User: The target is a CoA-binding domain-containing protein from Bacillus.

Target sequence: MELLILKGCSRQRTRTFIVGTNTRHARELWQDLKKRFPQYKYPQFVSMNPAKLDGVNPSETVLILLPGYSRNPIINCYEFQWLKENAIEVIHINEEEIK

Starting antibody Fv, numbered sequentially along each chain: VH: QVQLVESGGGVVQPGRSLRLSCAASGFTFGNNYMHWVRQAPGKGLEWVAVILAFGDNTYSVDSVKGRFTISRDNSKNTLFLQMNSLRAEDTAVYYCAKTYYDDETDETTTVWGQGTTVTVSS VL: QSVLTQPPSVSAAPGQKVTISCSGSSSNIRVNLVSWYQQLPGTAPKLLIYDNDYRESGIPDRFSGSKSGTSTTLGITGLQTGDEADYYCGTLDYSSDIDVFGGGTKLTVL

Backbone model:
Amino acid sequence: MELLILKGCSRQRTRTFIVGTNTRHARELWQDLKKRFPQYKYPQFVSMNPAKLDGVNPSETVLILLPGYSRNPIINCYEFQWLKENAIEVIHINEEEIK
Amino acid sequence: QVQLVESGGGVVQPGRSLRLSCAASGFTFGNNYMHWVRQAPGKGLEWVAVILAFGDNTYSVDSVKGRFTISRDNSKNTLFLQMNSLRAEDTAVYYCAKTYYDDETDETTTVWGQGTTVTVSS
Amino acid sequence: QSVLTQPPSVSAAPGQKVTISCSGSSSNIRVNLVSWYQQLPGTAPKLLIYDNDYRESGIPDRFSGSKSGTSTTLGITGLQTGDEADYYCGTLDYSSDIDVFGGGTKLTVL
């Protein structure tokens, strides 16, 4: 029945979450990366506050992990760990890809 | 205001152990990165270890892995460095430092303690 | 053998300008935020510059930071005798997953 309402094209868009050392770091690196990832027009930058991950559906999520993300305290949060395990795609960016 | 006070330094023989403490006050301890940084006599700063905010994740320089353990007790606002198998090259002033990044203001604060001296000699 | 390379010393007269360079790599300075620290003789270090180019509260605007590629620079204008200190750059090194400092630069005001 839902197929009759949403036939042909999903109205859900992929959410992109970008994790750096902190939000400032992630925004700065993304300026160099966004040309490489034009499909991700509405990125969200992950802070150390897990509340911003509440209600996120991993099956609709791409997670981009920047160099230094392991220093973001969000890595200790259940919300992040669960998202990382279940996201559609987890993309690790190495420093050679930052220009 | 913010205070970091190191203690536990002293003179010890090679192969012995020491435990450094850093008593913290004036800020929310558990949401800060806590660091140990050392400075050998007449030398530059060397980062030793960090424990992340909100957890037990730690990182340390290779020269101390397996010998030094950074830890903290959030209920006592105290950072620790357990130093085992001490060597002469561990002789230094050991500083405690805290780092906080505020997502709302994009500000970073870093505060250093005054240091405690460790001397490892025969 | 610091991962980040600084000149061992620089000097200039009162009122002049100096720059202190800090050279790193694509695994540290290029991709991570840089801080600068001042260590006055016999004291603990203190933060001057954070996040590449922001001044810590209470630091005069004659101190400035900049970053380009794999290098960062501390600029000091209007030099005063009280600026004599050791200066260190610091950042995260992603490849070894450790924090690193430069070797330090001794500033002499003549």

Advisor: All structures and binding effects here are predictions, so experiments might show something different.

User: Heavy Asp106, in CDR-H3, only grazes target Arg24 and Arg27. What does replacing it with Glu do?

Advisor: Predicted affinity rises sharply, making this the best design so far. Glu106 forms salt bridges with both arginines and hydrogen bonds with target Thr23 and Arg24, although heavy Ala53 loses its contacts. Since the charge is unchanged, the extra methylene probably supplies the reach needed to meet this helix.

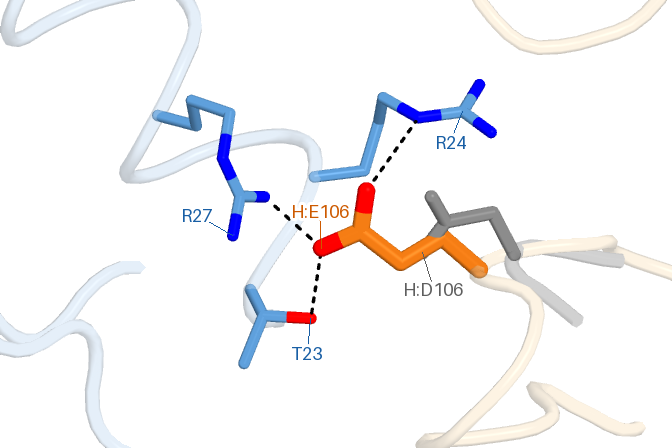
Heavy Asp106 to Glu, with the old side chain in gray, the new one in orange, and target Thr23, Arg24 and Arg27 in blue. Throughout, dashed lines are the polar contacts of just the one model drawn; only those that persist from model to model count as bonds in the text.

User: Light Leu33, in CDR-L1, rests against target Arg24 and His25. What if it becomes Phe?

Advisor: Computed binding stays about level, so Leu stays. The ring keeps both contacts and reaches target Glu28, while heavy Asp103 comes away from target Met48. Leucine seems to cover this patch well enough.

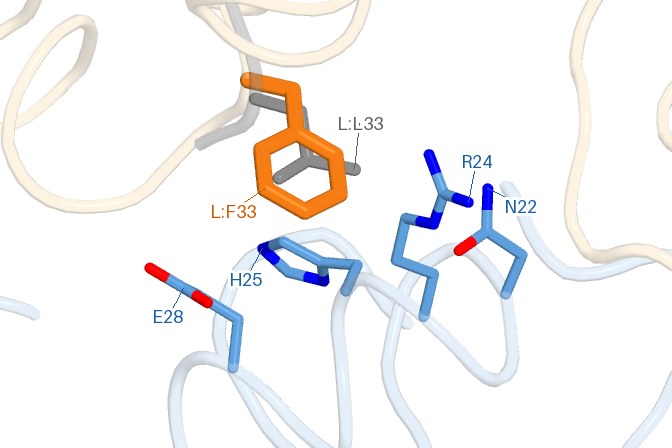
Light Leu33 to Phe, near target Arg24, His25 and Glu28.

User: What about light Tyr94 to Ser, in CDR-L3? The tyrosine lies against target Pro67 and Glu95.

Advisor: That brings a predicted gain, and Ser94 is carried forward. Serine touches the same two residues, while target Ser70 picks up a hydrogen bond from light Asp97 and contact with heavy Tyr59. Removing the bulky ring may let these neighbors settle closer.

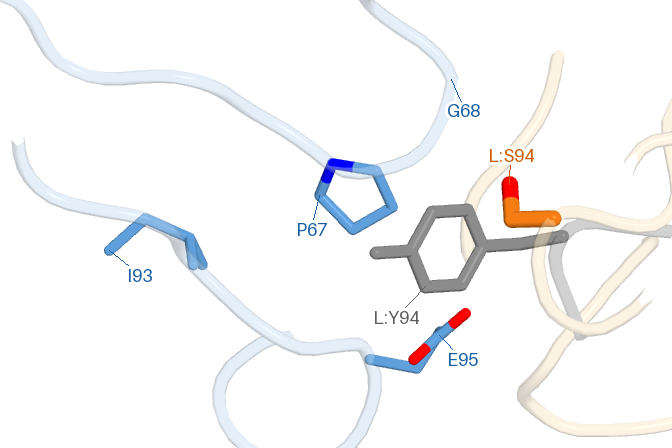
Light Tyr94 to Ser, beside target Pro67, Gly68 and Glu95.

User: Heavy Glu106 now hydrogen-bonds to target Thr23, leans on Arg24 and pairs with Arg27. What happens if it returns to Asp?

Advisor: Computed binding goes down, so Glu is kept. Asp only brushes target Arg24, and heavy Tyr101 loses its hydrogen bonds to target Thr23 and the Arg24 backbone. The shorter side chain apparently cannot span the gap.

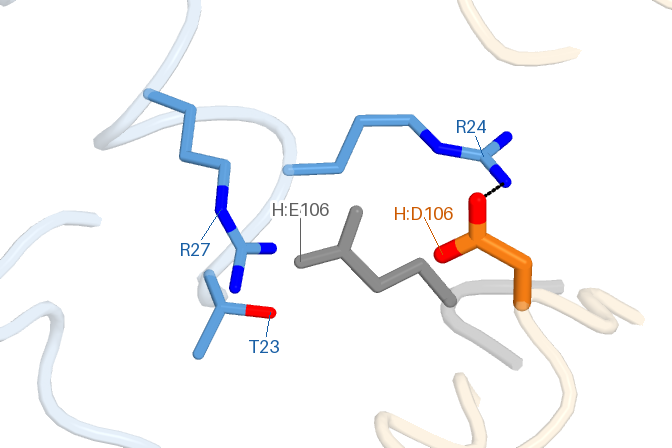
Heavy Glu106 to Asp, with target Thr23, Arg24 and Arg27.

User: Heavy Tyr33, in CDR-H1, hydrogen-bonds to the backbone of target Arg71 and touches Pro73. Light Asp97, in CDR-L3, bonds to target Ser70 and forms a salt bridge with Arg71. How does a variant with heavy Tyr33 to Phe and light Asp97 to Leu fare?

Advisor: The pair is predicted to be harmful, and neither is kept. Phe33 still meets target Pro73 but lacks the hydroxyl for the backbone bond, and Leu97 hardly reaches the target. Heavy Tyr101 also lets go of target Arg24. Lost polar contacts around target Arg71 are a likely cause, though the two replacements' shares cannot be separated.

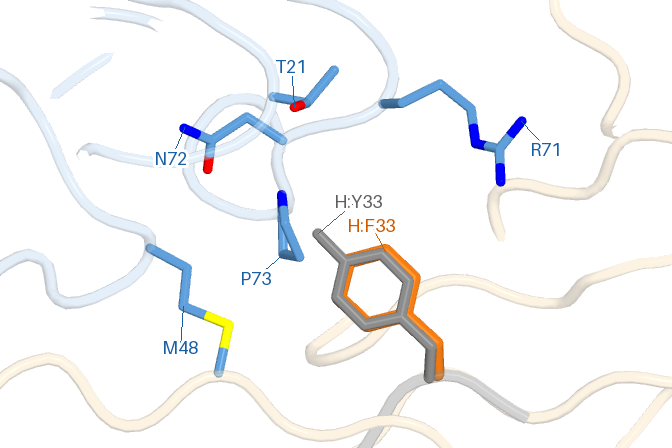
Heavy Tyr33 to Phe, near target Arg71, Asn72 and Pro73.

User: Heavy Asn57, in CDR-H2, hydrogen-bonds to target Asn76. What does Val do there?

Advisor: Predicted affinity hardly moves, and Asn remains. Valine sits against target Asn76 without the hydrogen bond, which suggests that the bond contributes little.

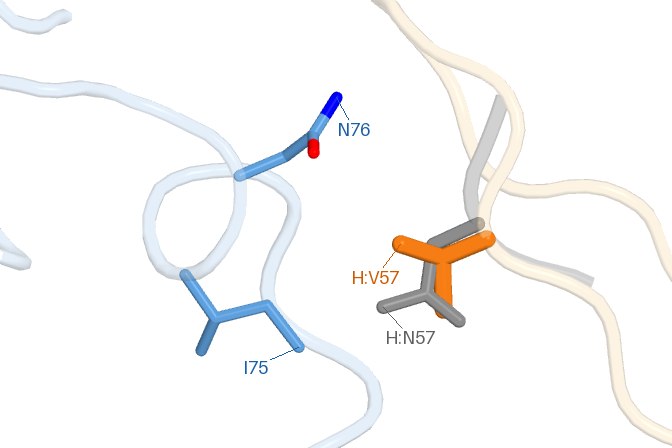
Heavy Asn57 to Val, beside target Ile75 and Asn76.

User: Heavy Asp103, in CDR-H3, only skims target Thr23, Ser47, Met48 and Asn49. What about Met?

Advisor: There is no clear predicted gain or loss, so Asp stays. Met103 rests on target Asn49 and heavy Ala53 and Glu106 add contacts, but heavy Tyr59 and Tyr101 give some up. These shifts may cancel.

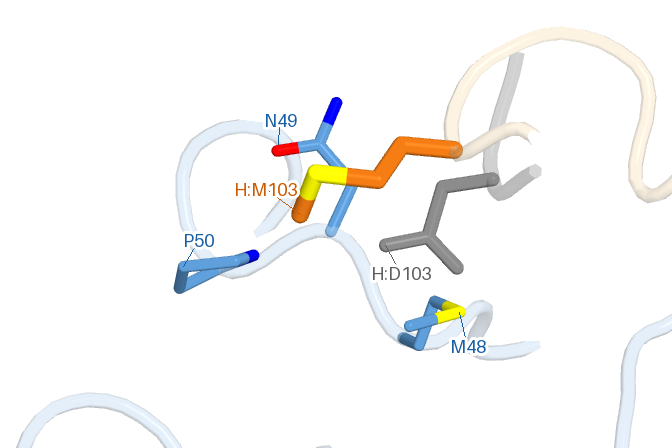
Heavy Asp103 to Met near target Met48, Asn49 and Pro50, with the old binder laid onto the new pose.

User: And if that loosely placed heavy Asp103 becomes Glu?

Advisor: Computed binding is much the same, and Asp is retained. Glu103 hydrogen-bonds to target Ser47 and the Met48 backbone, while light Arg30 loses touch with target Lys99. The new bonds may only repay the cost of taking a carboxylate out of water.

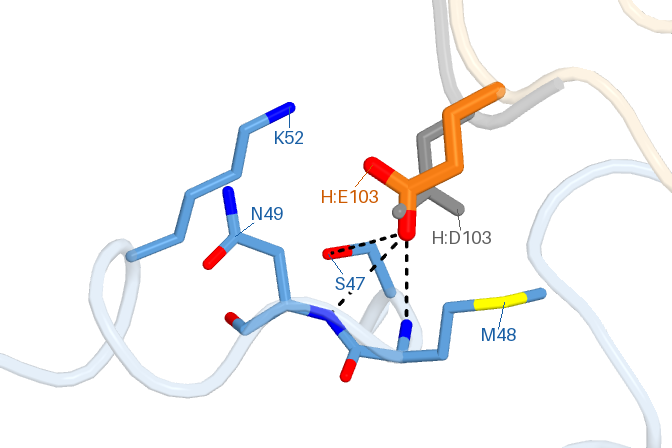
Heavy Asp103 to Glu, with target Ser47, Met48, Asn49 and Lys52.

User: In CDR-H2, heavy Ala53 touches target Pro73, and heavy Phe54 touches target Met48 and Pro73. What comes of Ala53 to Pro together with Phe54 to Arg?

Advisor: Predicted affinity rises, and both join the best design so far. Pro53 stays on target Pro73, while Arg54 lies along target Met48 and hydrogen-bonds to its backbone. Proline may stiffen the loop, and the new bond may help, but this variant cannot assign the credit.

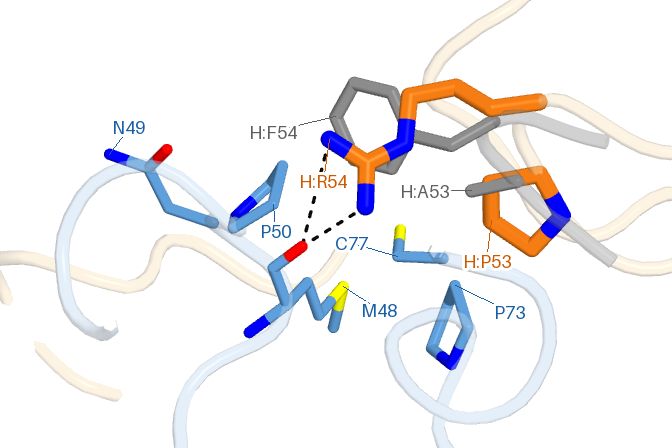
Heavy Ala53 to Pro and Phe54 to Arg, near target Met48 and Pro73.

User: Heavy Arg54 holds target Met48, and heavy Asn57 now only grazes target Ile75 and Asn76. What about Arg54 to Phe with Asn57 to Thr?

Advisor: Together they are predicted to be harmless, with no gain, so neither is adopted. Phe54 trades the backbone bond for contact with target Pro73, and Thr57 hydrogen-bonds to target Asn76. This hints that heavy Pro53 matters more than Arg54, although Thr57 could be masking a loss.

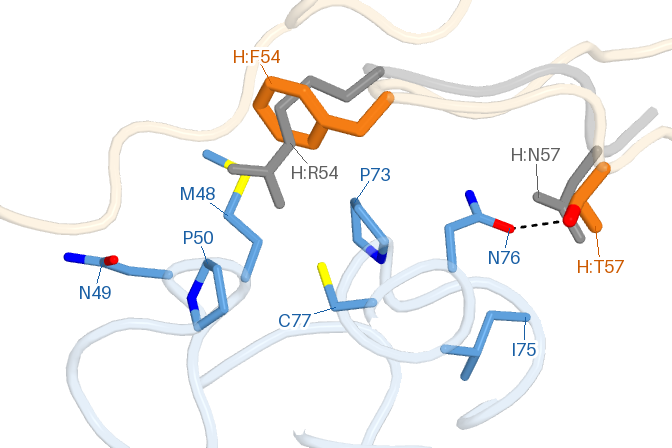
Heavy Arg54 to Phe and Asn57 to Thr, with target Met48, Pro73 and Asn76.

User: In the best design so far, heavy Asp103 rests on target Ser47. How does Glu do in this setting?

Advisor: Predicted affinity holds steady, leaving Asp in place. Glu103 again bonds to target Ser47 and the Met48 backbone, but heavy Glu106 fits less closely against target Thr23, and light Asn52 loses its bond to target Glu28. Local gains seem to be offset elsewhere.

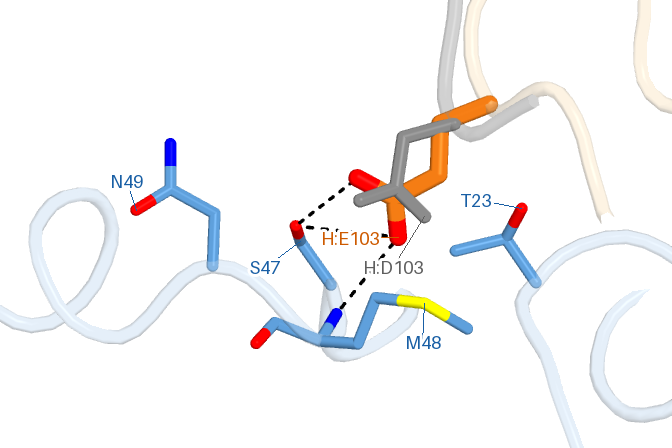
Heavy Asp103 to Glu, beside target Thr23, Ser47 and Met48.

User: Heavy Tyr59, in CDR-H2, lies across target Ser70 and Arg71 and hydrogen-bonds to the Ser70 backbone. What if it becomes Asp?

Advisor: The predicted loss is large, and Tyr stays. Asp59 makes no lasting contact with the target. Heavy Leu52 also slips off target Arg71, and heavy Arg54 and Tyr101 lose bonds to the target backbone, though heavy Tyr33 gains contacts. A negative charge near an arginine apparently cannot replace the ring's reach and surface.

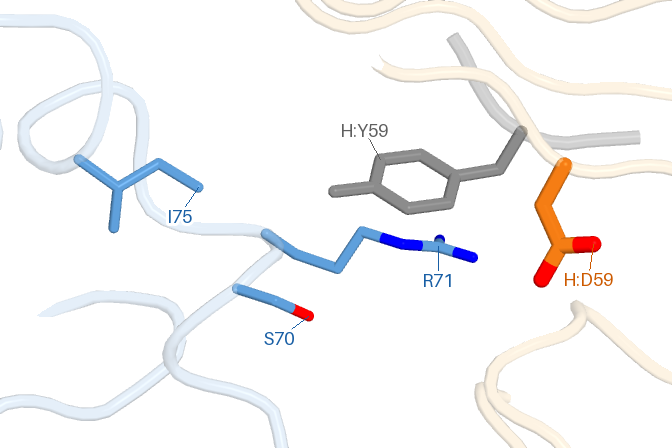
Heavy Tyr59 to Asp, near target Ser70, Arg71 and Ile75.

User: Light Ser94 touches target Pro67 and Glu95. What does Thr change?

Advisor: Computed binding changes little, so Ser is kept. Thr94 retains both contacts and hydrogen-bonds to target Glu95, while light Asp97 loses its bond to target Ser70. It looks like an even trade between two small residues.

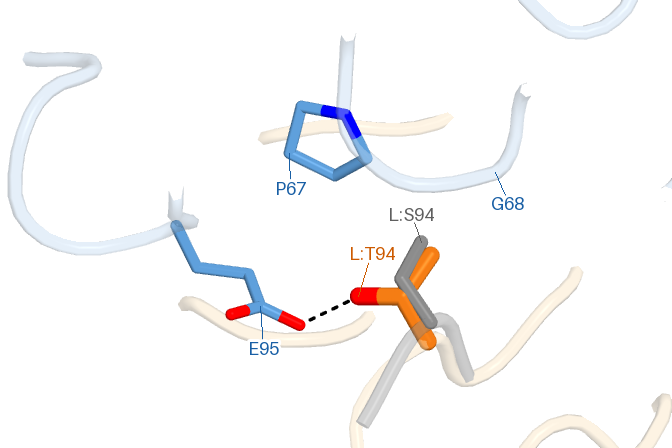
Light Ser94 to Thr, with target Pro67, Gly68 and Glu95.

User: Light Asp97 hydrogen-bonds to target Ser70 and Arg71 and pairs with the arginine's charge. What about Asn?

Advisor: This replacement is predicted to be harmless but no better, and Asp remains. Asn97 gives up the salt bridge yet hydrogen-bonds to both residues. Those bonds, which a leucine side chain cannot make, may matter more than charge here.

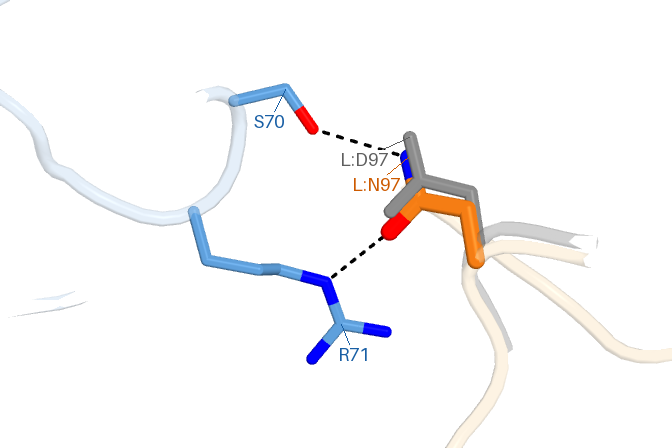
Light Asp97 to Asn, beside target Ser70 and Arg71.

User: Heavy Leu52, in CDR-H2, sits against target Arg71. How does Trp fare?

Advisor: Computed binding goes down steeply, so Leu stays. Trp52 touches target Ser70 through Pro73, plus Ile75 and Asn76. However, heavy Pro53 leaves target Pro73, heavy Arg54 loses its bond to target Met48, and light Asp97 loses its salt bridge. The large ring probably wedges its neighbors away from their partners.

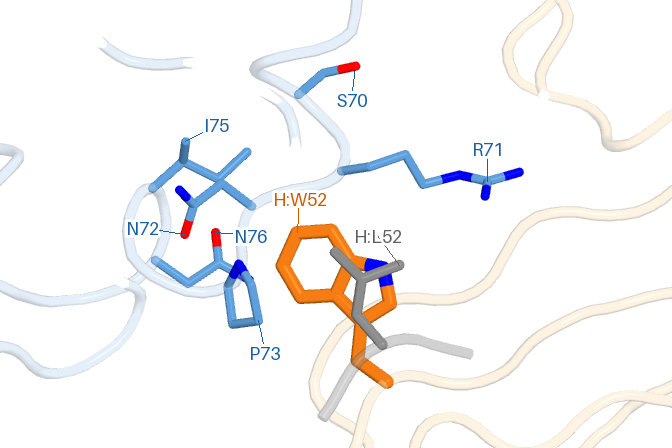
Heavy Leu52 to Trp, among target Ser70, Arg71, Pro73 and Asn76.

User: Heavy Glu106 engages target Thr23 and Arg24 and forms a salt bridge with Arg27. What happens with Arg in its place?

Advisor: Predicted affinity is about unchanged, and Glu is retained. Arg106 only brushes target Arg24, and heavy Tyr101 loses contacts, while heavy Pro53, Tyr59 and Asp103 gain some. The contacts do not fully explain why reversing the charge is tolerated when shortening to Asp is not. Length may count for more than charge.

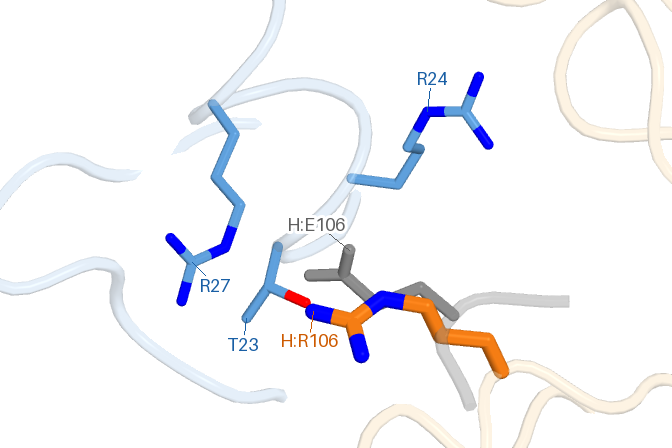
Heavy Glu106 to Arg, near target Thr23, Arg24 and Arg27.

User: Heavy Arg54 lies along target Met48 and bonds to its backbone. What about Tyr?

Advisor: Computed binding stays roughly where it is, so Arg remains. The tyrosine rests on target Pro73 instead, while heavy Tyr33 shifts to target Met48 and heavy Asp103 bonds to that residue's backbone. Neighbors seem able to take over the arginine's role.

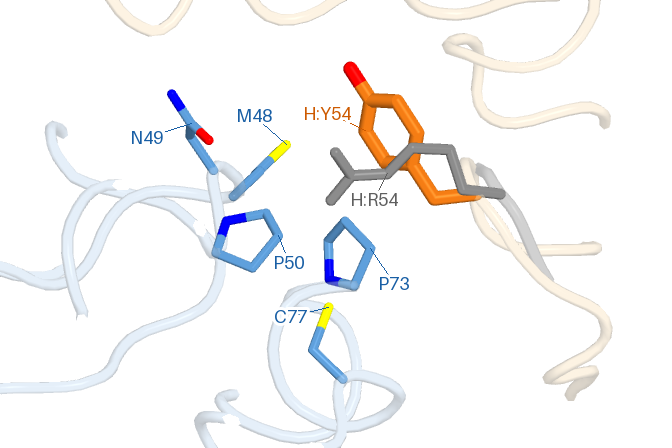
Heavy Arg54 to Tyr, with target Met48, Pro50 and Pro73.

User: Heavy Pro53 touches target Pro73, and heavy Glu106 meets target Thr23, Arg24 and Arg27. What do Pro53 to Ala and Glu106 to Asp do together?

Advisor: Predicted affinity falls sharply, and neither is kept. Ala53 has no stable contact, and Asp106 holds target Thr23 but neither arginine. Heavy Leu52, Arg54 and Tyr59 lose contacts too. The drop exceeds that for Asp106 alone, suggesting that proline steadies CDR-H2, though that comparison comes from an earlier design.

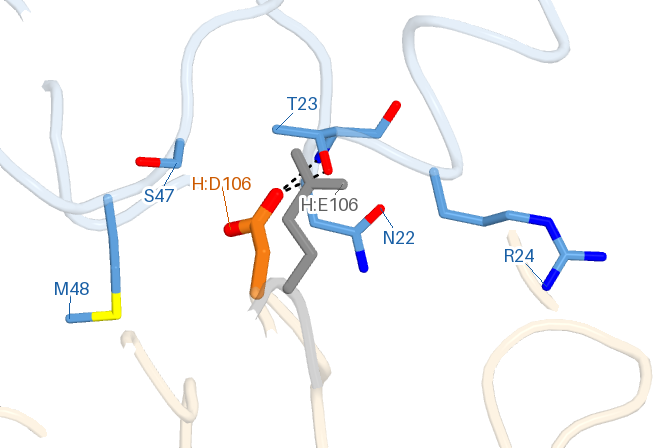
Heavy Glu106 to Asp near target Asn22, Thr23 and Arg24, with the old binder laid onto the new pose.

User: Which design is best overall?

Advisor: It carries heavy Ala53 to Pro, Phe54 to Arg and Asp106 to Glu, plus light Tyr94 to Ser. Its computed binding is far better than the starting design's, and its interface is predicted with confidence.

Its sequence: VH: QVQLVESGGGVVQPGRSLRLSCAASGFTFGNNYMHWVRQAPGKGLEWVAVILPRGDNTYSVDSVKGRFTISRDNSKNTLFLQMNSLRAEDTAVYYCAKTYYDDETEETTTVWGQGTTVTVSS VL: QSVLTQPPSVSAAPGQKVTISCSGSSSNIRVNLVSWYQQLPGTAPKLLIYDNDYRESGIPDRFSGSKSGTSTTLGITGLQTGDEADYYCGTLDSSSDIDVFGGGTKLTVL

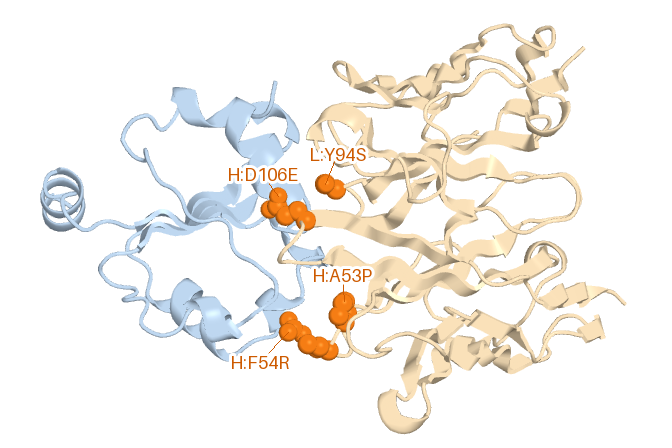
The whole final complex, with the target in pale blue, the binder in pale orange, and side chains that differ from the start as orange spheres.

User: What does this target want from a binder?

Advisor: The predictions favor a grip on two patches. Around target Ser70, Arg71 and Pro73, they favor an aromatic Tyr at heavy 59, a medium-sized Leu at heavy 52 and probably a rigid Pro at heavy 53. Hydrogen bonding from heavy Tyr33 and from Asp or Asn at light 97 appears useful, although its removal is tested only jointly. Nearby, light 94 does best with a small Ser or Thr.

At the target helix bearing Thr23, Arg24 and Arg27, the predictions favor a long side chain at heavy 106. Glu makes the clearest contacts, though Arg fares similarly. Heavy 54, 57 and 103 and light 33 tolerate the alternatives tried, and extra contacts there bring no clear predicted gain on their own.

The changes to avoid, by these predictions, are Asp at heavy 59 or 106, bulky Trp at heavy 52, and stripping the polar groups from heavy 33 and light 97 together.